# Designing a nanobody against a phage tail assembly chaperone

The target was the phage tail assembly chaperone protein (E, or 41 or 14) from Halalkalibacterium halodurans.

Target sequence: MEVTLVQDGEKKTYFSPDFISGRMMRRAMEIRKEMDLSFIGPEELDEVVDYLCEVFGNQFTRDQVYDGLDLDDLDTFIRDTLLDILYPKRKRDEENADDKKK

Starting nanobody, numbered sequentially along the chain: QVQLVESGGGLVQAEGSLRLSCLVSGDLFFLADLGWYRQAPGKQREFVARINLLGQTKYADSVRGRFTISKDNSKKTLYLQMGSLQPEDTAVYYCRLDLPEDYWGQGTQVTVSS

Predicted structure:
Amino acid sequence: MEVTLVQDGEKKTYFSPDFISGRMMRRAMEIRKEMDLSFIGPEELDEVVDYLCEVFGNQFTRDQVYDGLDLDDLDTFIRDTLLDILYPKRKRDEENADDKKK
Amino acid sequence: QVQLVESGGGLVQAEGSLRLSCLVSGDLFFLADLGWYRQAPGKQREFVARINLLGQTKYADSVRGRFTISKDNSKKTLYLQMGSLQPEDTAVYYCRLDLPEDYWGQGTQVTVSS
């Protein structure tokens, strides 16, 4: 997984490890349960972004995420990263389908 | 497998209101970029409104101020509240879920009479 942040007017790309621990999976499952509620306020957003910082080994802070992504890119970052963690079989199946088209 | 079922369409007089619903089956609702599109006879499908996981909304200029998109994660339901309806709003309305793949509903007919 990767994310590109704007820091001091410059773009920097960060990569997450390929391995997601059982602890990090359990945290993603708790976030999923909370986000099944009808409202996601500032406290819930902070929790999700803090989790994503941990997924990336704390190479950047929550504030650097909020300052380095516009709103569309923040939405994409949250969605794509949580999807990769919560539904890894779906991503593997899509990659295999692309291979079959060649 | 994701399925989308629209409801709430019908015949309404100009200046009337309708509320469309889209019930989503599956696990992907809260992550999805969700939207409404419409297609009038002989025209291409056009964007109406969208809402993302952060609750940010975007509207086509033609519906801004008259339509409101919303969602309820606990019910896995997307809504479109349509007010001040005009004959030009007559179309089949489709819900869309965009999460690695595009998923579309079957559509619900909205007809606005003068």
């Amino acid at each position: 997984m990767e994310v590109t942040l704007v820091q001091d007017g410059e773009k920097k790309t960060y990569f997450s490890p390929d391995f997601i621990s059982g602890r990090m999976m359990r945290r993603a499952m708790e976030i999923r349960k909370e986000m099944d509620l009808s409202f996601i306020g500032p406290e819930e957003l902070d929790e999700v972004v803090d989790y994503l910082c941990e997924v990336f080994g704390n190479q950047f802070t929550r504030d650097q995420v909020y300052d380095g992504l516009d709103l569309d890119d923040l939405d994409t970052f949250i969605r794509d990263t949580l999807l990769d963690i919560l539904y890894p079989k779906r991503k593997r199946d899509e990659e295999n389908a692309d291979d079959k088209k060649k | 497998q994701v399925q989308l079922v629209e409801s709430g369409g019908g015949l309404v007089q100009a200046e009337g209101s309708l509320r469309l619903s889209c019930l989503v089956s599956g696990d992907l609702f809260f992550l999805a970029d969700l939207g409404w599109y419409r297609q009038a006879p002989g025209k291409q499908r056009e964007f109406v409104a969208r809402i993302n996981l952060l609750g940010q909304t975007k509207y086509a200029d033609s519906v801004r101020g008259r339509f409101t998109i919303s969602k309820d994660n606990s019910k896995k339901t997307l809504y479109l509240q349509m007010g001040s309806l005009q004959p030009e709003d007559t179309a089949v309305y489709y819900c869309r879920l965009d999460l690695p793949e595009d998923y579309w509903g079957q559509g619900t007919q909205v007809t606005v009479s003068s």

Every complex here was modeled, so the binding outcomes are predictions, not measurements.

## CDR1 and CDR2 along the target's helices

The first design, L28->W in the binder's CDR1, left predicted binding about the same. Leucine had rested against the target's Y87, and tryptophan also reached L83 and L86. The extra coverage brought no evident benefit, and the starting sequence remained the incumbent.

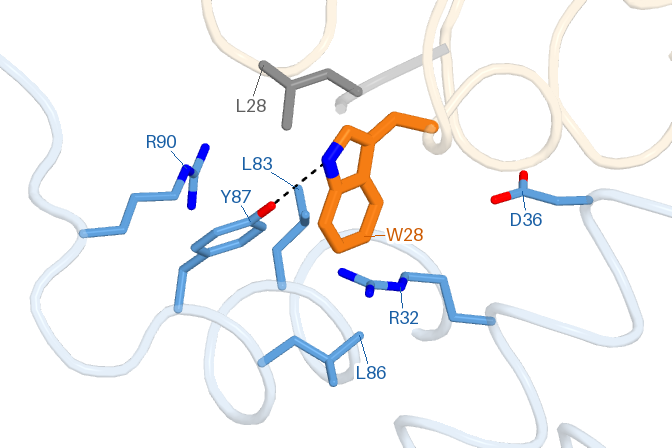
L28->W is shown near the target's L83, L86 and Y87, with the old side chain gray, the new one orange and target residues blue. Dashes in these pictures mark polar contacts in a single prediction; some don't hold up in repeat predictions, and the text doesn't count them.

With L31->S, also in CDR1, predicted binding was weaker. Leucine had packed against the target's R79, L82 and L83, while the serine design could not be placed reliably. A small polar side chain probably left that greasy patch uncovered.

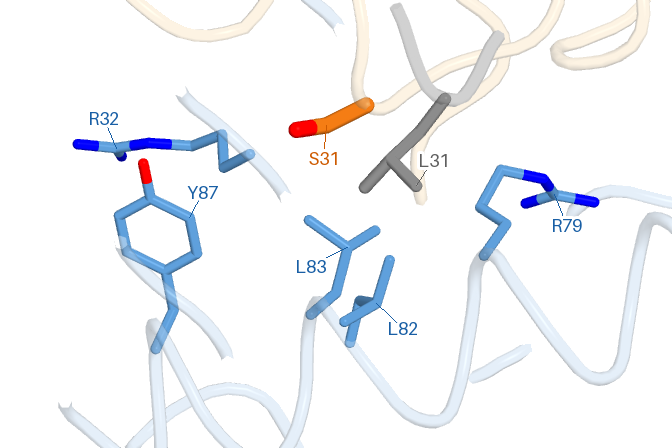
L31->S is shown with the target's R79, L82 and L83.

In CDR2, L54->Y weakened predicted binding. The leucine had lain against the target's L74 and D75. Tyrosine gave no dependable pose, so a poor fit for its ring was only a guess.

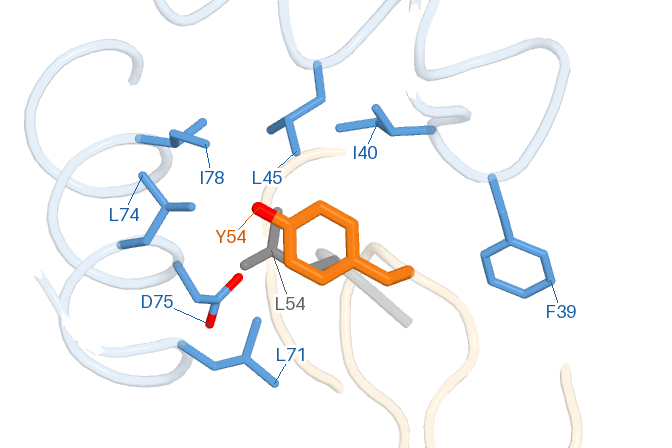
L54->Y appears beside the target's L74 and D75.

Pairing L28->T with L53->M in CDR2 made little difference to predicted binding, and neither was kept. Threonine still touched the target's Y87. Methionine retained the backbone hydrogen bond to the target's D75 and the packing on I78, but lost packing on D75 and R79. The binder's L54 added a backbone hydrogen bond to D75, perhaps compensating.

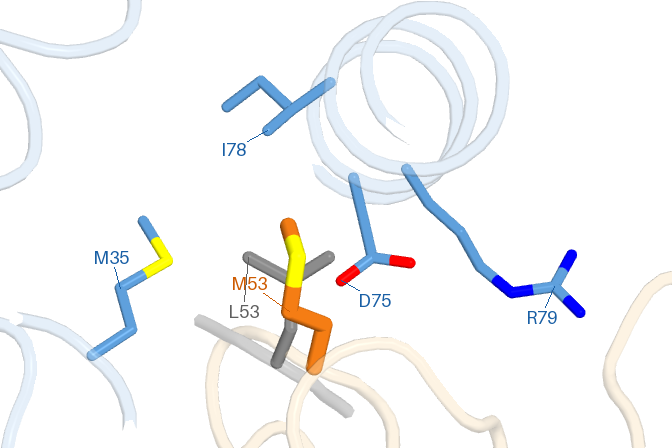
L53->M is drawn with the target's D75, I78 and R79.

Predicted binding was stronger with F30->W in CDR1, and this design became the incumbent. Phenylalanine had covered the target's R32 and M35. Tryptophan contacted I31, M35, D36 and L82 and hydrogen-bonded to D36, while the binder's L31 gained the target's I78. The indole's broader face and its NH donor, which phenylalanine lacks, plausibly suited this partly polar site.

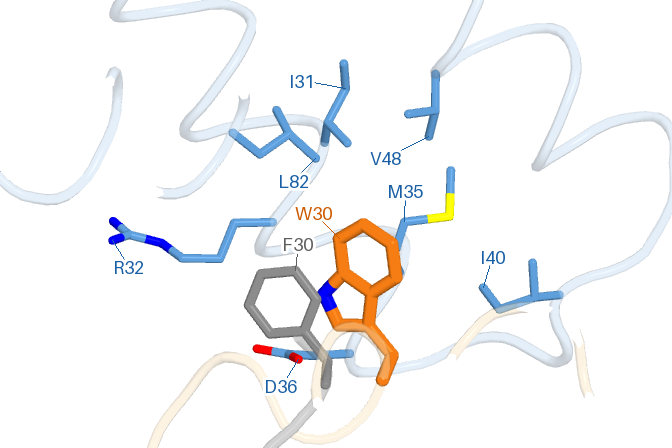
F30->W is shown among the target's I31, M35, D36 and L82.

L54->R made predicted binding much weaker. In the incumbent, this leucine sat among the target's L45, L71, L74 and D75, and with arginine the model found no convincing arrangement. Although D75 offered an opposite charge, three surrounding leucines were probably a poor home for a charged group.

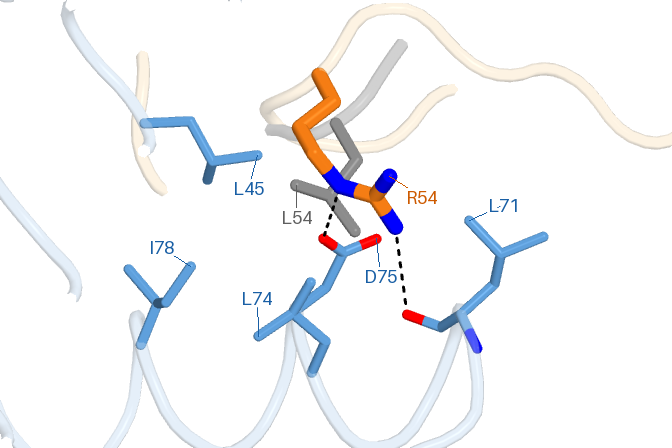
L54->R appears with the target's L45, L71, L74 and D75.

## CDR3 and the flanking contacts

The CDR3 replacement P100->E strengthened predicted binding and was carried forward. Proline had touched the target's L83, whereas glutamate lay against R90, and the binder's L28 picked up the target's L86. An acid near arginine may have helped, though no salt bridge was seen. Removing proline may also have relaxed the loop.

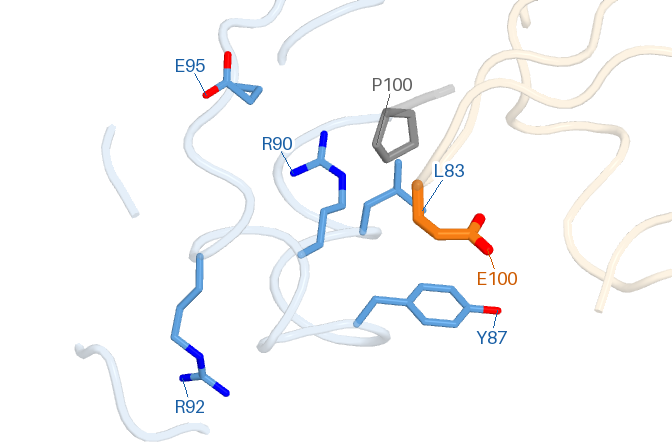
P100->E is drawn near the target's L83, Y87 and R90.

For L28->Y, predicted binding came out weaker. Leucine had packed on the target's R32, L86 and Y87. Tyrosine kept R32, Y87 and a backbone hydrogen bond to D36, and added hydrogen bonds to R32 and Y87, but lost L86. The binder's L99 also gained the target's R79. The new bonds may not have repaid the lost hydrophobic contact.

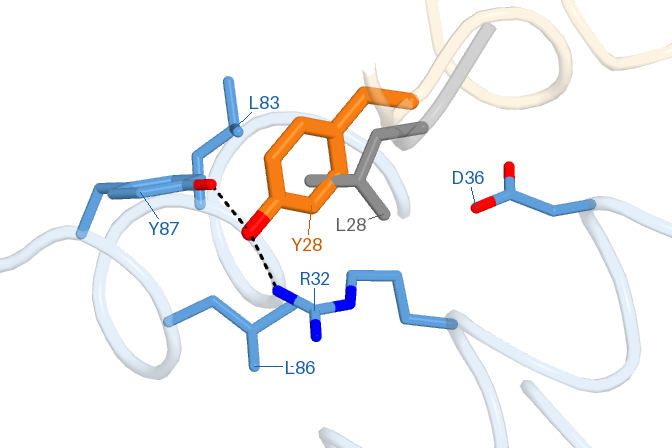
L28->Y is shown with the target's R32, D36, L86 and Y87.

Back in CDR2, L54->V also gave weaker predicted binding. Of leucine's four target partners, valine kept only L74, and the binder's L28 lost the target's L86. Valine was apparently too short. Taken with tyrosine and arginine, this suggested a site sensitive to both shape and polarity.

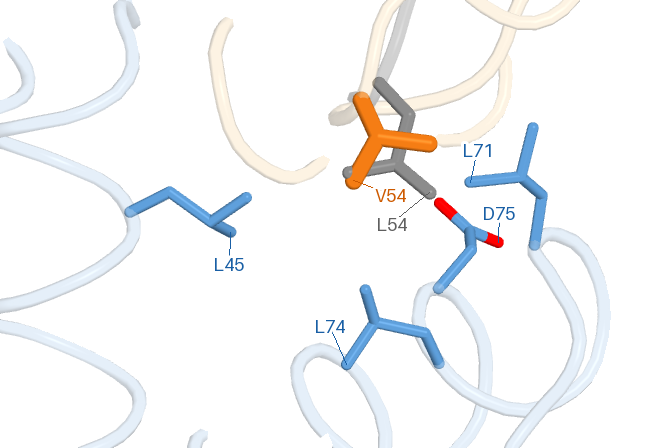
L54->V appears against the target's L45, L71, L74 and D75.

## The surface around the target's D75, R79 and L83

D33->L, in the binder's CDR1, produced stronger predicted binding and a new incumbent. The aspartate had sat close to the target's D75, putting two negative charges together. Leucine only grazed the target's R79, so the gain more likely came from relieving repulsion than from new packing.

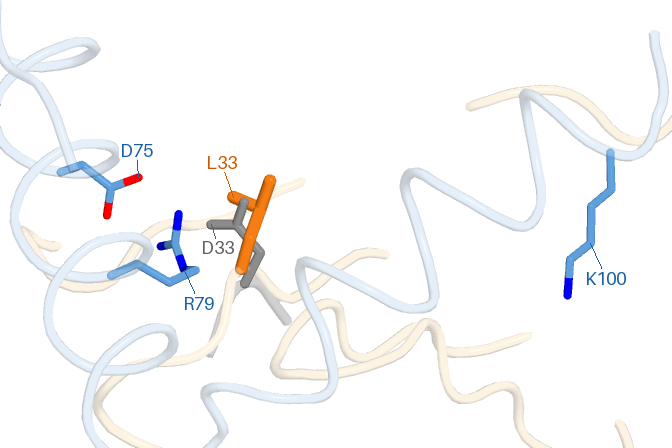
D33->L is drawn with the target's D75 and R79.

Predicted binding was far weaker after L31->M. Leucine had contacted the target's I78, R79, L82 and L83. Methionine preserved a backbone hydrogen bond to R79 but packed only on L82 and L83. Elsewhere, the binder's E100 lost its contact with the target's Y87, while its L99 and N73 gained contacts with R79 and S38, respectively. Leucine's branched shape seemed to fill this patch better than a flexible, unbranched chain.

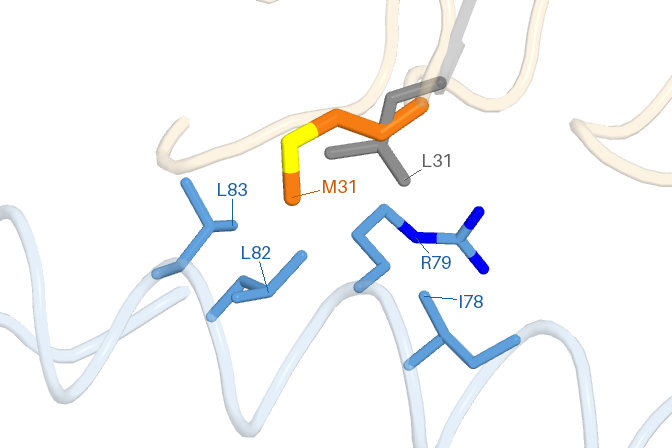
L31->M is shown among the target's I78, R79, L82 and L83.

In CDR3, L99->T led to weaker predicted binding. Both side chains touched the target's L83, though threonine offered less hydrophobic surface. The binder's D27 and L28 lost the target's R32 and its L54 lost L71, while its W30, L53 and N73 gained contacts. These scattered changes pointed to no single cause.

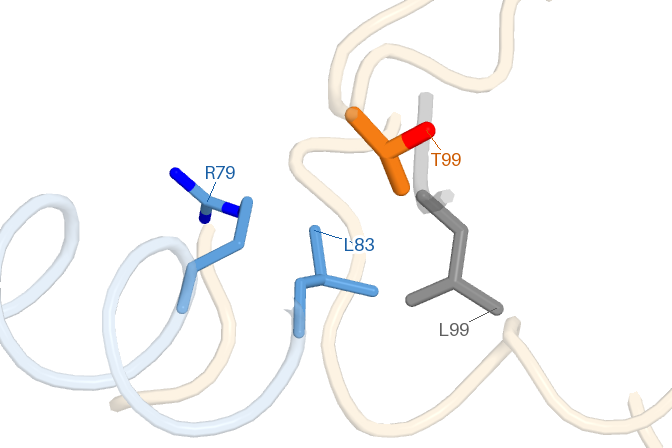
L99->T appears beside the target's R79 and L83.

## CDR1 and the loop around the target's K33

Together, L28->Y and the CDR3 replacement D102->V gave stronger predicted binding, and both entered the incumbent. The pose shifted. Where leucine had touched the target's R32 and Y87, tyrosine packed on I31, R32, K33 and L86 and made a backbone-to-backbone hydrogen bond with K33. The binder's D27 left R32 for a salt bridge with the target's K33, although this brought it near the like-charged E34.

Neither aspartate nor valine at binder position 102 held a steady target contact. Tyrosine alone had weakened predicted binding earlier, before D33->L, so the gain could not be assigned to either replacement.

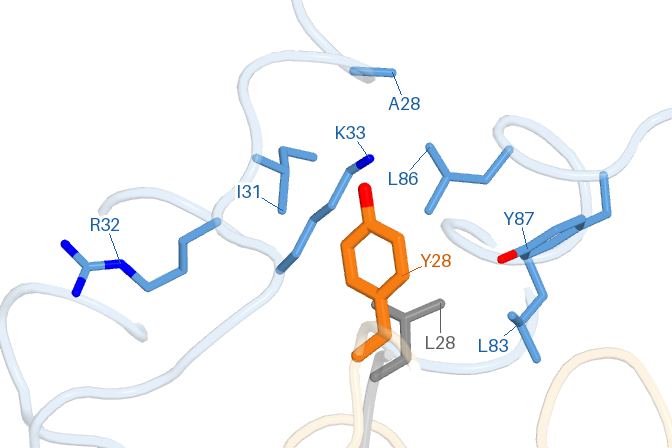
L28->Y is drawn with the target's I31, R32, K33 and L86.

Combining L33->T with E100->L left predicted binding much weaker. Threonine brushed the target's D75 as well as R79, and leucine added L83 to glutamate's contact with Y87. The pose moved, and the binder's D27 traded its salt bridge with the target's K33 for one with R32. That rearrangement may have mattered, but the two replacements' effects could not be separated.

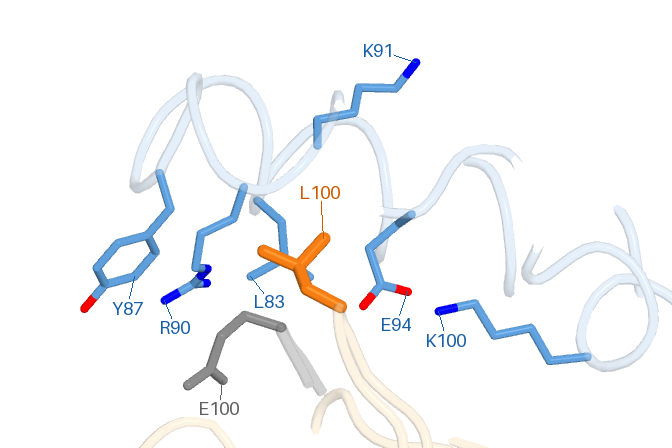
E100->L is shown near the target's L83, Y87 and R90.

## Side chains facing the target's R79

With L31->R, predicted binding became far weaker. The incumbent's leucine spanned the target's I78, R79, L82 and L83, and no trustworthy pose emerged for arginine. It would probably have pushed a positive charge into a hydrophobic patch beside another arginine.

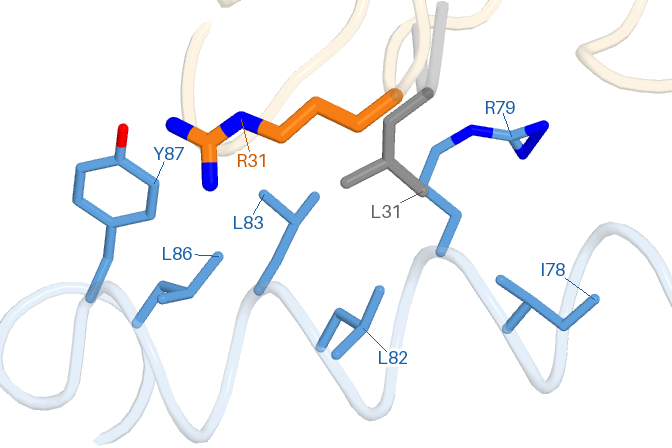
L31->R, overlaid on the earlier design's pose, appears with the target's I78, R79, L82 and L83.

The reversal L33->D made predicted binding much weaker. Both residues only skimmed the target's R79, but the pose shifted. The binder's D27 lost its salt bridge to the target's K33 and ended up near the acidic D36. The result agreed with the earlier benefit of removing this aspartate, although the clash with D75 was not seen again.

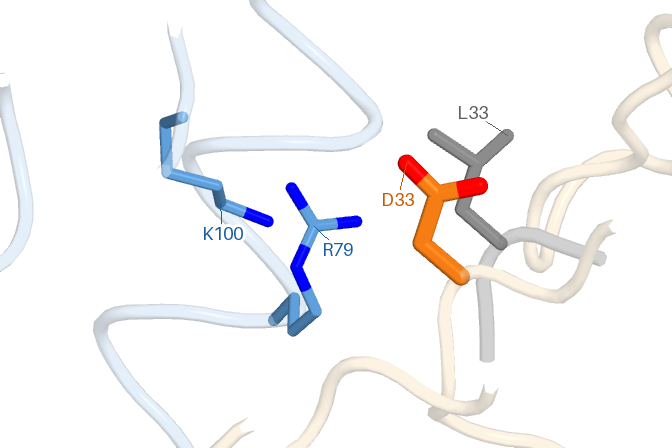
L33->D is drawn near the target's R79.

Predicted binding was also much weaker for L53->I. Isoleucine kept the backbone hydrogen bond to the target's D75 and the packing on D75 and I78, and added R79. However, the pose changed, with the binder's W30 gaining contacts and its D27 losing the salt bridge to the target's K33. Since methionine had been tolerated in an earlier pair, branching next to the backbone may have been the trouble. The local contacts alone did not explain it.

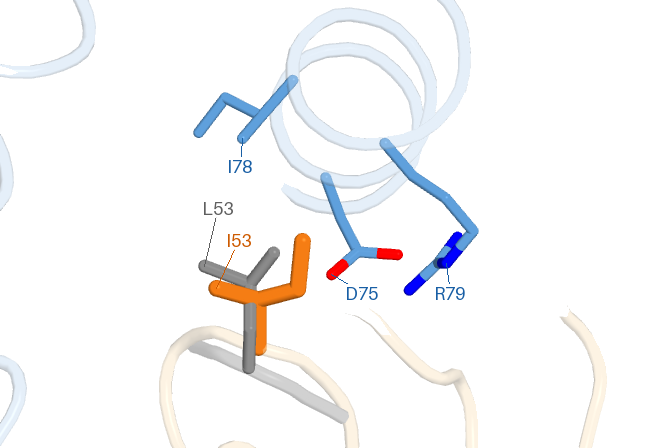
L53->I is shown with the target's D75, I78 and R79.

## The assembled interface

The best design carried L28->Y, F30->W, D33->L, P100->E and D102->V. Its predicted binding was far stronger than that of the starting nanobody, and its interface was modeled with confidence.

Final sequence: QVQLVESGGGLVQAEGSLRLSCLVSGDYFWLALLGWYRQAPGKQREFVARINLLGQTKYADSVRGRFTISKDNSKKTLYLQMGSLQPEDTAVYYCRLDLEEVYWGQGTQVTVSS

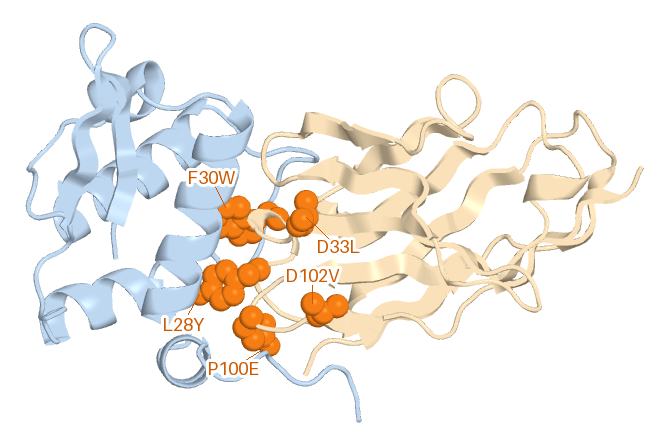
The whole final complex is shown with the target pale blue, the binder pale orange and the side chains that differ from the start as orange spheres.

## What the target wanted

The predictions favored leucine at two binder positions: L31 on the target's I78, R79, L82 and L83, and L54 among its L45, L71, L74 and D75. Every smaller, larger or charged alternative tried there weakened predicted binding, as did methionine at 31. They also favored the binder's L53, backbone-bonded to the target's D75, over isoleucine, and its L99, on the target's L83, over threonine.

On the target's loop, the models preferred tryptophan at binder position 30, which finally packed on M35 and I40 and hydrogen-bonded to the backbone of R32. The binder's D27 formed a salt bridge with the target's K33, and its Y28 was favored only alongside V102 in a design already carrying L33. Binder framework residues 71 to 74 and 76 also met this loop between E34 and F39, but were never varied.

At the margins, the predictions favored glutamate over proline at binder position 100, and leucine over aspartate at 33, near the target's D75. They argued against an acid at 33, against arginine in either leucine site, and against assuming that extra contacts were worth disturbing the pose.